A tryptophan on one of the target's strands lies at the binding site, among helices that supply further aromatic side chains. The target is a pyridoxamine 5'-phosphate oxidase N-terminal domain-containing protein from Actinomycetes, and the binder is a helical minibinder of 63 residues. All structures and outcomes described here are computed, not measured.

Target sequence: MKTFDEGAARAFLAEPHVGVLAVAADGGPPAATPLWYVAEDDGTVWLVTSPTTRKARLLPGSGAATLVVHTVSPRTRFVSVDLELTDRSPATAQESRAIASRYLSGDALEGYLQFAQDHLGEEERFTFTPTRYRFADLTM

Starting binder: DLDEYIKSLVAIMRAVSPELADRLEEFFKEYFRDDDDDEESEEELIDFMADIFQWVMGEAASR

The two are predicted to dock like this:
């Protein structure tokens, strides 16, 4: 018997919702922030962030994170995904465009990419493999 | 330059939602002007603004 549908969970993640990433800290509160992410068809999850952010500083030592995505209206859904860090590399221009393109288009996208180049410094891609999904869909 | 950073983010938001851009601009001006807390590094402030931007722009895209 299945109480959730992994396929439905992954389909929800593929929609460009804002996620909250939680990264454990040694001896203090976790980093927990809203952010953009990419969920690939093969299940891979990745994101781009500056190496100076608290989440970026904590990720190498933790090796893991949890991503939560939820909506209330028009559809009431939530997913919690436990993630294992599998790669950390400099973000390419193509990757920066790919993640921003999920959330922006047209002039806003191009403006953001110029802004990121001018103000965000060298960003890094963090790549994860999901290890556990918890998904609830209370939409009719 | 923090001023240019703020102006750039607001301009991007304005292309999507003028109303949210006005609120974002007011928030950033109030946050930096009324919070005379120079203990936060420029990096920390920029990171916070980037988080806000991704949150707001992602929510706008979801509609």
């Amino acid at each position: 018997m299945k109480t959730f549908d992994e396929g439905a969970a992954r389909a929800f993640l593929a929609e460009p919702h804002v996620g909250v990433l939680a990264v454990a800290a040694d001896g203090g509160p976790p980093a927990a922030t809203p952010l953009w992410y990419v969920a690939e068809d093969d299940g891979t999850v990745w994101l781009v962030t500056s190496p100076t952010t608290r989440k970026a500083r904590l990720l190498p030592g933790s090796g893991a994170a949890t991503l939560v995505v939820h909506t209330v209206s028009p559809r009431t859904r939530f997913v919690s995904v436990d993630l294992e860090l599998t790669d950390r590399s400099p973000a390419t221009a193509q990757e920066s465009r790919a993640i921003a393109s999920r959330y922006l288009s047209g002039d806003a996208l191009e403006g953001y990419l110029q802004f990121a180049q001018d103000h965000l410094g060298e960003e890094e891609r963090f790549t994860f493999t999901p290890t556990r999904y918890r998904f609830a869909d209370l939409t009719m | 330059d923090l001023d240019e950073y703020i102006k750039s983010l607001v301009a991007i938001m304005r292309a999507v939602s003028p109303e949210l851009a006005d609120r974002l601009e007011e928030f950033f001006k109030e946050y930096f002007r009324d919070d005379d807390d120079d203990e936060e590094s420029e990096e920390e402030l920029i990171d916070f603004m980037a988080d806000i931007f991704q949150w707001v722009m992602g929510e706008a895209a979801s509609r």

Initially, the binder's first helix rests against the target's helical stretch from A108 to H119. Its third helix runs past the target's T52 to K55, across the strand bearing P34 and the tryptophan, W36, and on to Y103. Each step mutates the best design so far and is compared with it.

## Step 1: A15L

With A15L, predicted binding is stronger. Alanine on the binder's first helix only grazes the target's A108, whereas leucine packs against both A108 and D107. The longer side chain probably covers surface that a methyl group cannot reach. The mutation is kept.

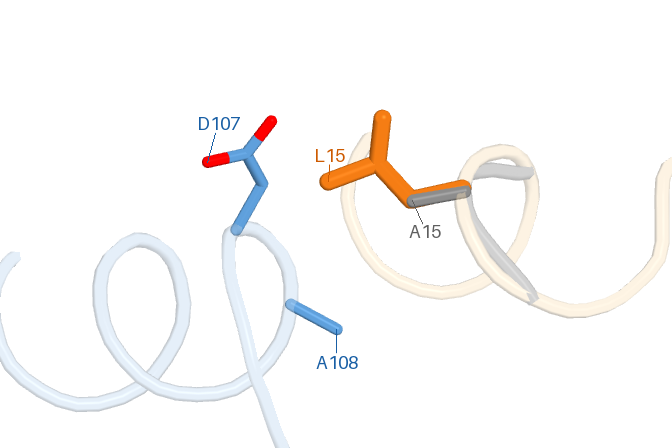
A15L beside the target's D107 and A108, with the old side chain in gray, the new one in orange and target residues in blue. These views use one predicted model apiece and draw its polar contacts as dashes; the description keeps to bonds found in a majority of the models.

## Step 2: E59L

E59L leaves computed binding about the same. Glutamate and leucine alike merely brush the target's V18, so this third-helix position seems too peripheral for a hydrophobic side chain to help. E59 stays.

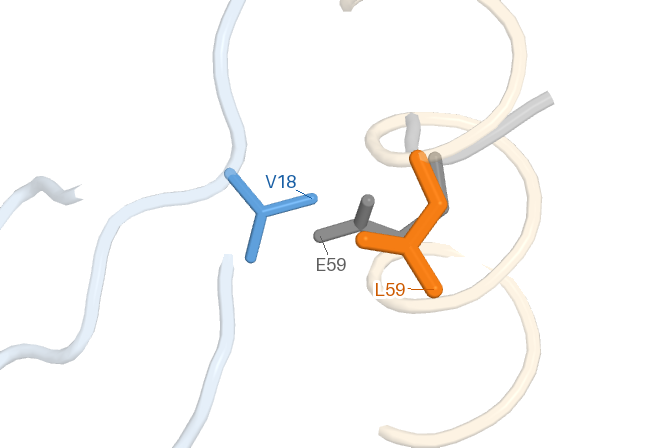
E59L near the target's V18.

## Step 3: I12F

The I12F variant is expected to be a far weaker binder. Isoleucine on the first helix nestles among the target's A108, G111, Y112 and F115; with phenylalanine, no reliable bound arrangement emerges. The ring is probably too large for this shallow hollow, and I12 is retained.

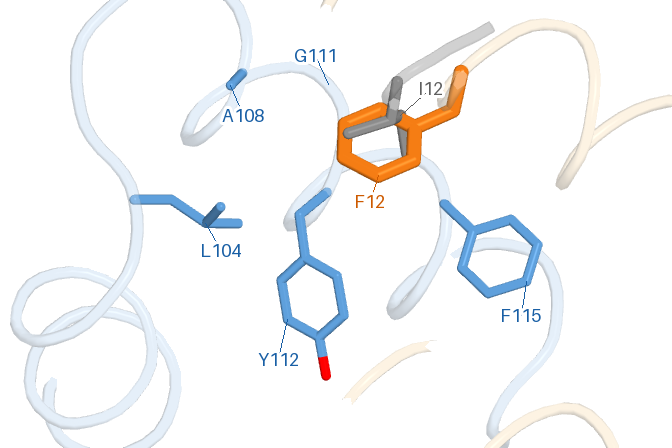
I12F among the target's L104, A108, G111, Y112 and F115.

## Step 4: W55Y

After W55Y, predicted binding is essentially unchanged. Either ring lies against the target's P34 from the third helix, suggesting that tryptophan's extra bulk is unnecessary. The mutation is not adopted.

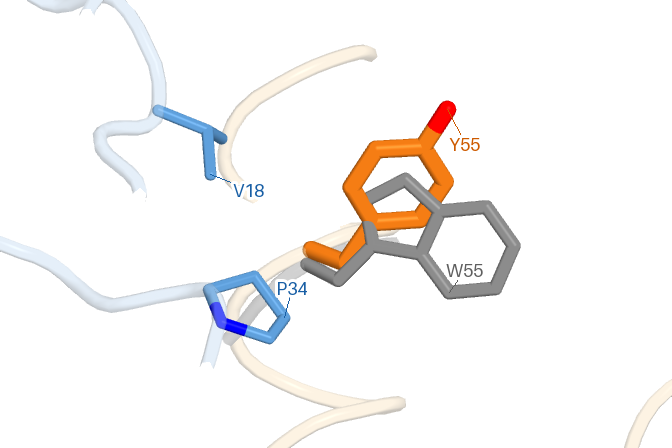
W55Y beside the target's V18 and P34.

## Step 5: E4G+D51P+A61S

Computed binding goes down with E4G+D51P+A61S. Beforehand, E4 skims the target's H119, D51 touches T33 and forms a salt bridge with K55, and A61 meets Y103. The variant cannot be placed confidently on the target. Proline within the third helix is a plausible cause, but the mutations are not separated, and all are discarded.

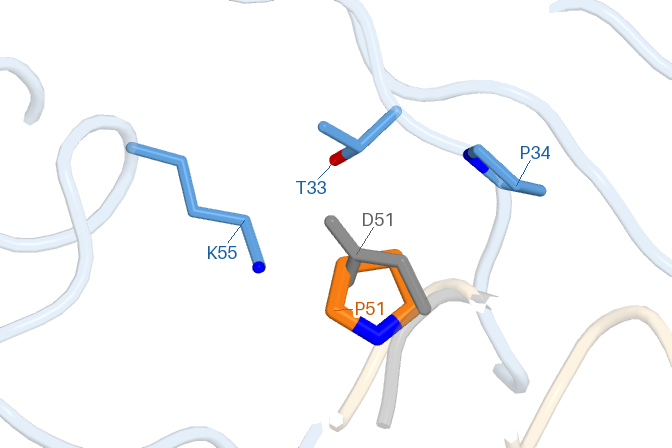
D51P with the target's T33, P34 and K55.

## Step 6: L15F

L15F makes no appreciable difference to predicted binding. Phenylalanine covers the same target residues as leucine, D107 and A108, so this position apparently has room for a ring but gains nothing from it. Leucine remains.

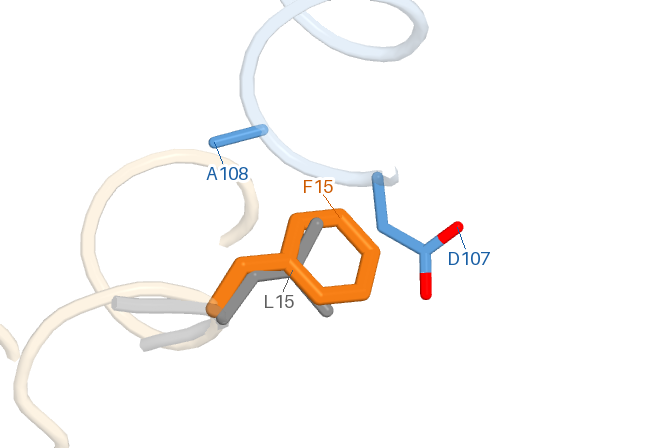
L15F against the target's D107 and A108.

## Step 7: D47E

D47E raises computed binding. Aspartate on the third helix lies against the target's T53 and hydrogen-bonds to T52. Glutamate keeps the T53 contact but bonds instead to the backbone of R54. Its additional methylene probably brings the carboxylate to a better-placed partner. E47 is carried forward.

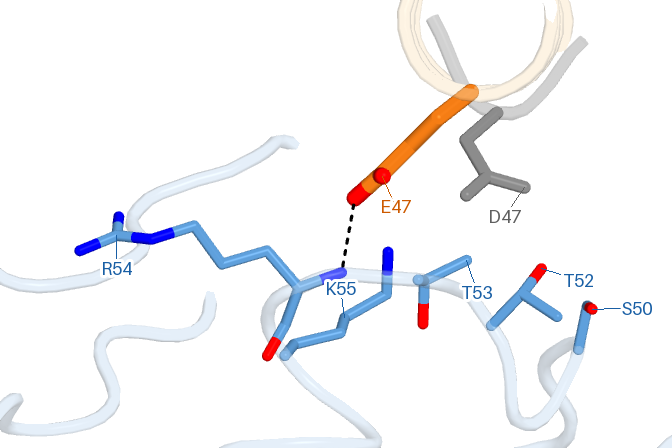
D47E near the target's S50, T52, T53, R54 and K55.

## Step 8: D1G+I46K+W55F

The combination D1G+I46K+W55F is expected to give a stronger binder. Binder positions 1 and 46 make no lasting contact with the target before or after, and F55 rests on the target's P34 as tryptophan did. The binder's S62 loses its hydrogen bond to the backbone of P16. These contacts do not explain the gain, and no single mutation can be credited. All three are kept.

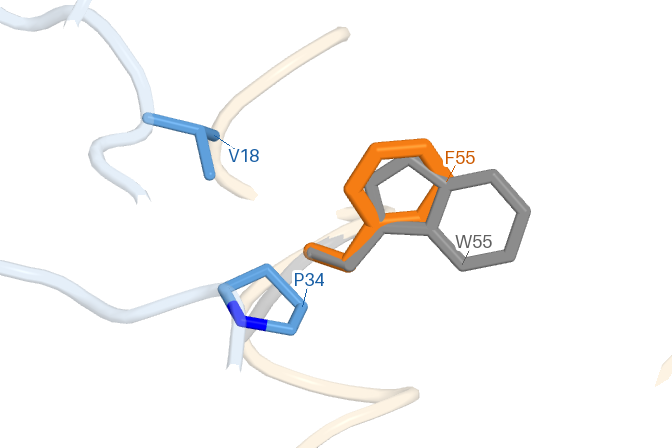
W55F beside the target's V18 and P34.

## Step 9: L9I+I12V

With L9I+I12V, predicted binding is weaker. Position 9 still meets the target's F115, but V12 reaches only G111 and Y112, giving up A108 and F115. New contacts between the binder's S8 and the target's H119 evidently do not compensate. Valine may underfill the hollow, although L9I could also contribute. Neither is kept.

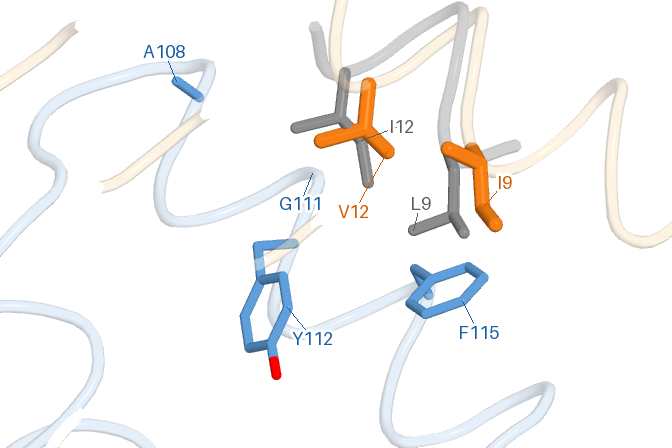
L9I+I12V facing the target's A108, G111, Y112 and F115.

## Step 10: E47P

Computed binding falls sharply with E47P. Proline still touches the target's T53 but cannot make glutamate's hydrogen bond to the R54 backbone. Lacking an amide hydrogen, it may also distort the third helix. Glutamate stays.

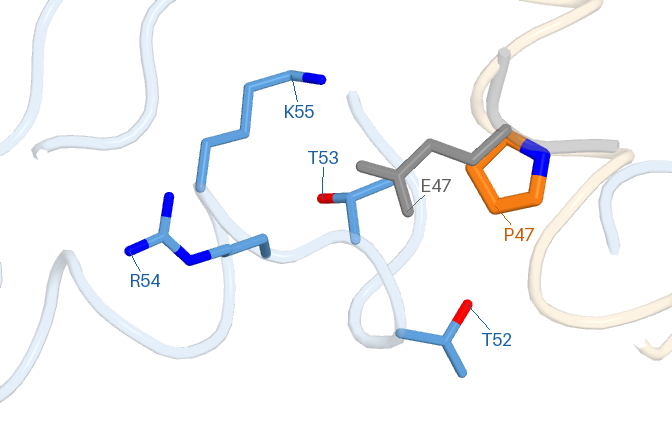
E47P near the target's T52, T53, R54 and K55.

## Step 11: G58K

G58K makes predicted binding much weaker. Glycine on the third helix lightly touches the target's P16, V18, W36 and Y103. Lysine presses against V18 and Y103, and the binder's S62 loses a hydrogen bond to H17. A long, charged side chain probably crowds this close, largely nonpolar approach, so glycine is retained.

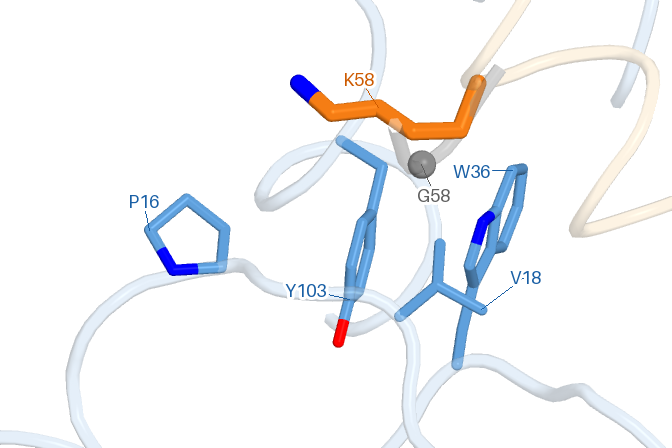
G58K among the target's P16, V18, W36 and Y103.

## Step 12: F55L

For F55L, computed binding holds roughly level. Leucine keeps the contact with the target's P34 and adds V18, while the bond from the binder's S62 to H17 disappears. An aromatic ring thus seems optional here, but F55 remains in place.

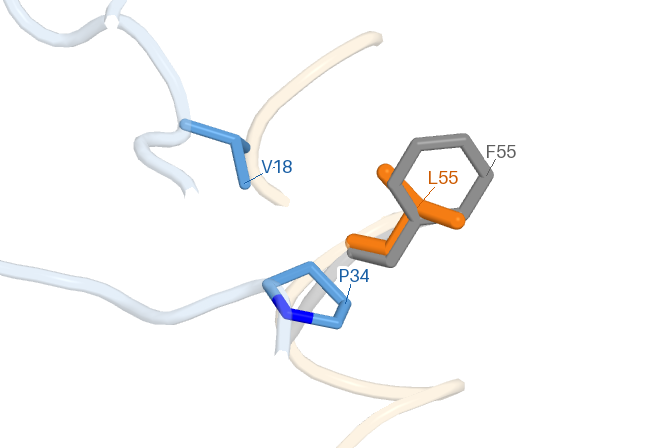
F55L against the target's V18 and P34.

## Step 13: A50L+A60L

Predicted binding becomes stronger with A50L+A60L, both on the third helix. Neither alanine engages the target steadily, nor does L60, but L50 reaches the target's L120. The binder's Q54 gains a hydrogen bond to Y112 while losing one to the W36 backbone, and D51 loses its salt bridge with K55. The new hydrophobic contact is a plausible source of the gain, though it is not tested alone. Both mutations are carried forward.

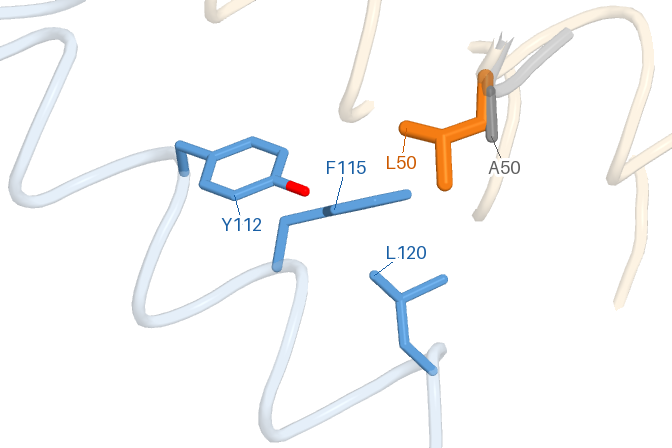
A50L near the target's Y112, F115 and L120.

## Step 14: Y5V+G58Y

Y5V+G58Y yields what is expected to be a much weaker binder. On the first helix, valine keeps tyrosine's contacts with the target's F115 and H119 but misses L120. Y58 leans on V18 and hydrogen-bonds to the H70 backbone. Despite some new contacts elsewhere, the binder's A61 leaves Y103 and its S62 releases H17. Crowding at position 58 would agree with the lysine result, but Y5V may share the responsibility. Both are dropped.

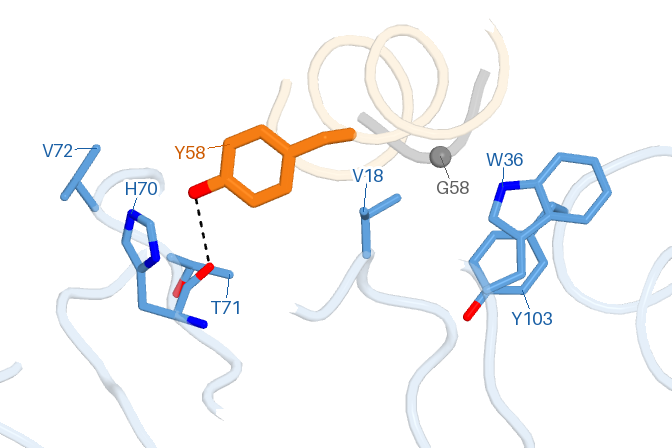
G58Y with the target's V18, W36, H70, T71, V72 and Y103.

## Step 15: F53L

Under F53L, computed binding goes down. Phenylalanine on the third helix touches both W36 and Y112 of the target, whereas leucine reaches only Y112; the binder's I12 also loses A108. The broad ring appears necessary to span these aromatic residues, and F53 stays.

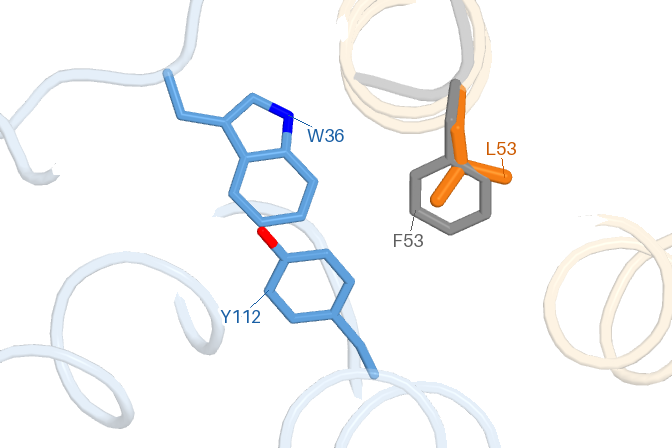
F53L beside the target's W36 and Y112.

## Step 16: E26K

E26K has no clear effect on predicted binding. This second-helix position makes no persistent target contact with either charge. The salt bridge from the binder's D51 to the target's K55 returns without evident benefit, and the mutation is not adopted.

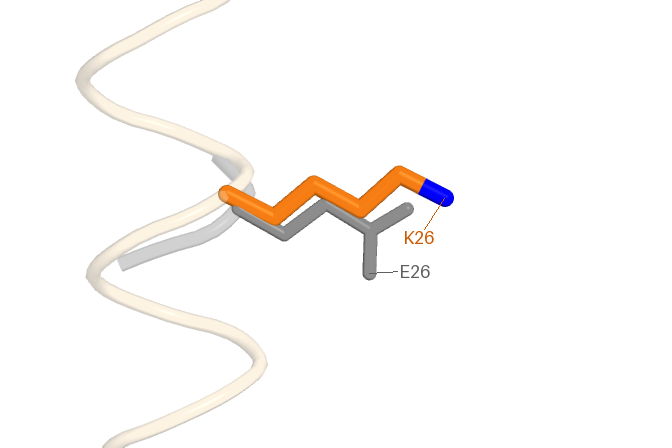
E26K, with no target residue close enough to be drawn.

## What the predictions favor

The best design overall comes from step 13 and carries D1G+A15L+I46K+D47E+A50L+W55F+A60L. Its interface is modelled with confidence, and its predicted binding is far stronger than that of the starting binder.

Final binder: GLDEYIKSLVAIMRLVSPELADRLEEFFKEYFRDDDDDEESEEELKEFMLDIFQFVMGELASR

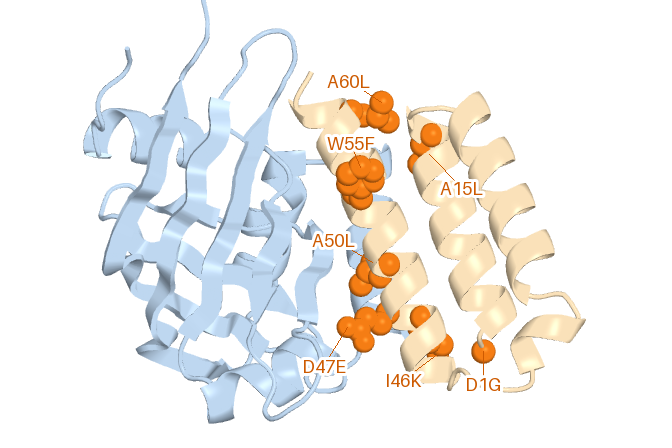
The final complex, with the target in pale blue, the binder in pale orange and side chains that differ from the start as orange spheres.

On the binder's first helix, the predictions favor hydrophobic side chains of well-matched size. Isoleucine suits position 12, between the target's A108, G111, Y112 and F115, while leucine or phenylalanine at 15 covers D107 and A108. Y5 and L9 complete the packing around the target's F115.

On the third helix, they favor glutamate at 47 to reach the target's R54 backbone, phenylalanine at 53 to span W36 and Y112, and glycine at 58. Leucine at 50, against L120, is supported in combination with L60. Position 55 accepts aromatic residues or leucine over P34. Q54, never varied, contacts W36 and Y112, while the salt bridge to the target's K55 appears dispensable.

The predictions argue against a ring at position 12, long or bulky side chains at 58, leucine at 53 and proline within the third helix.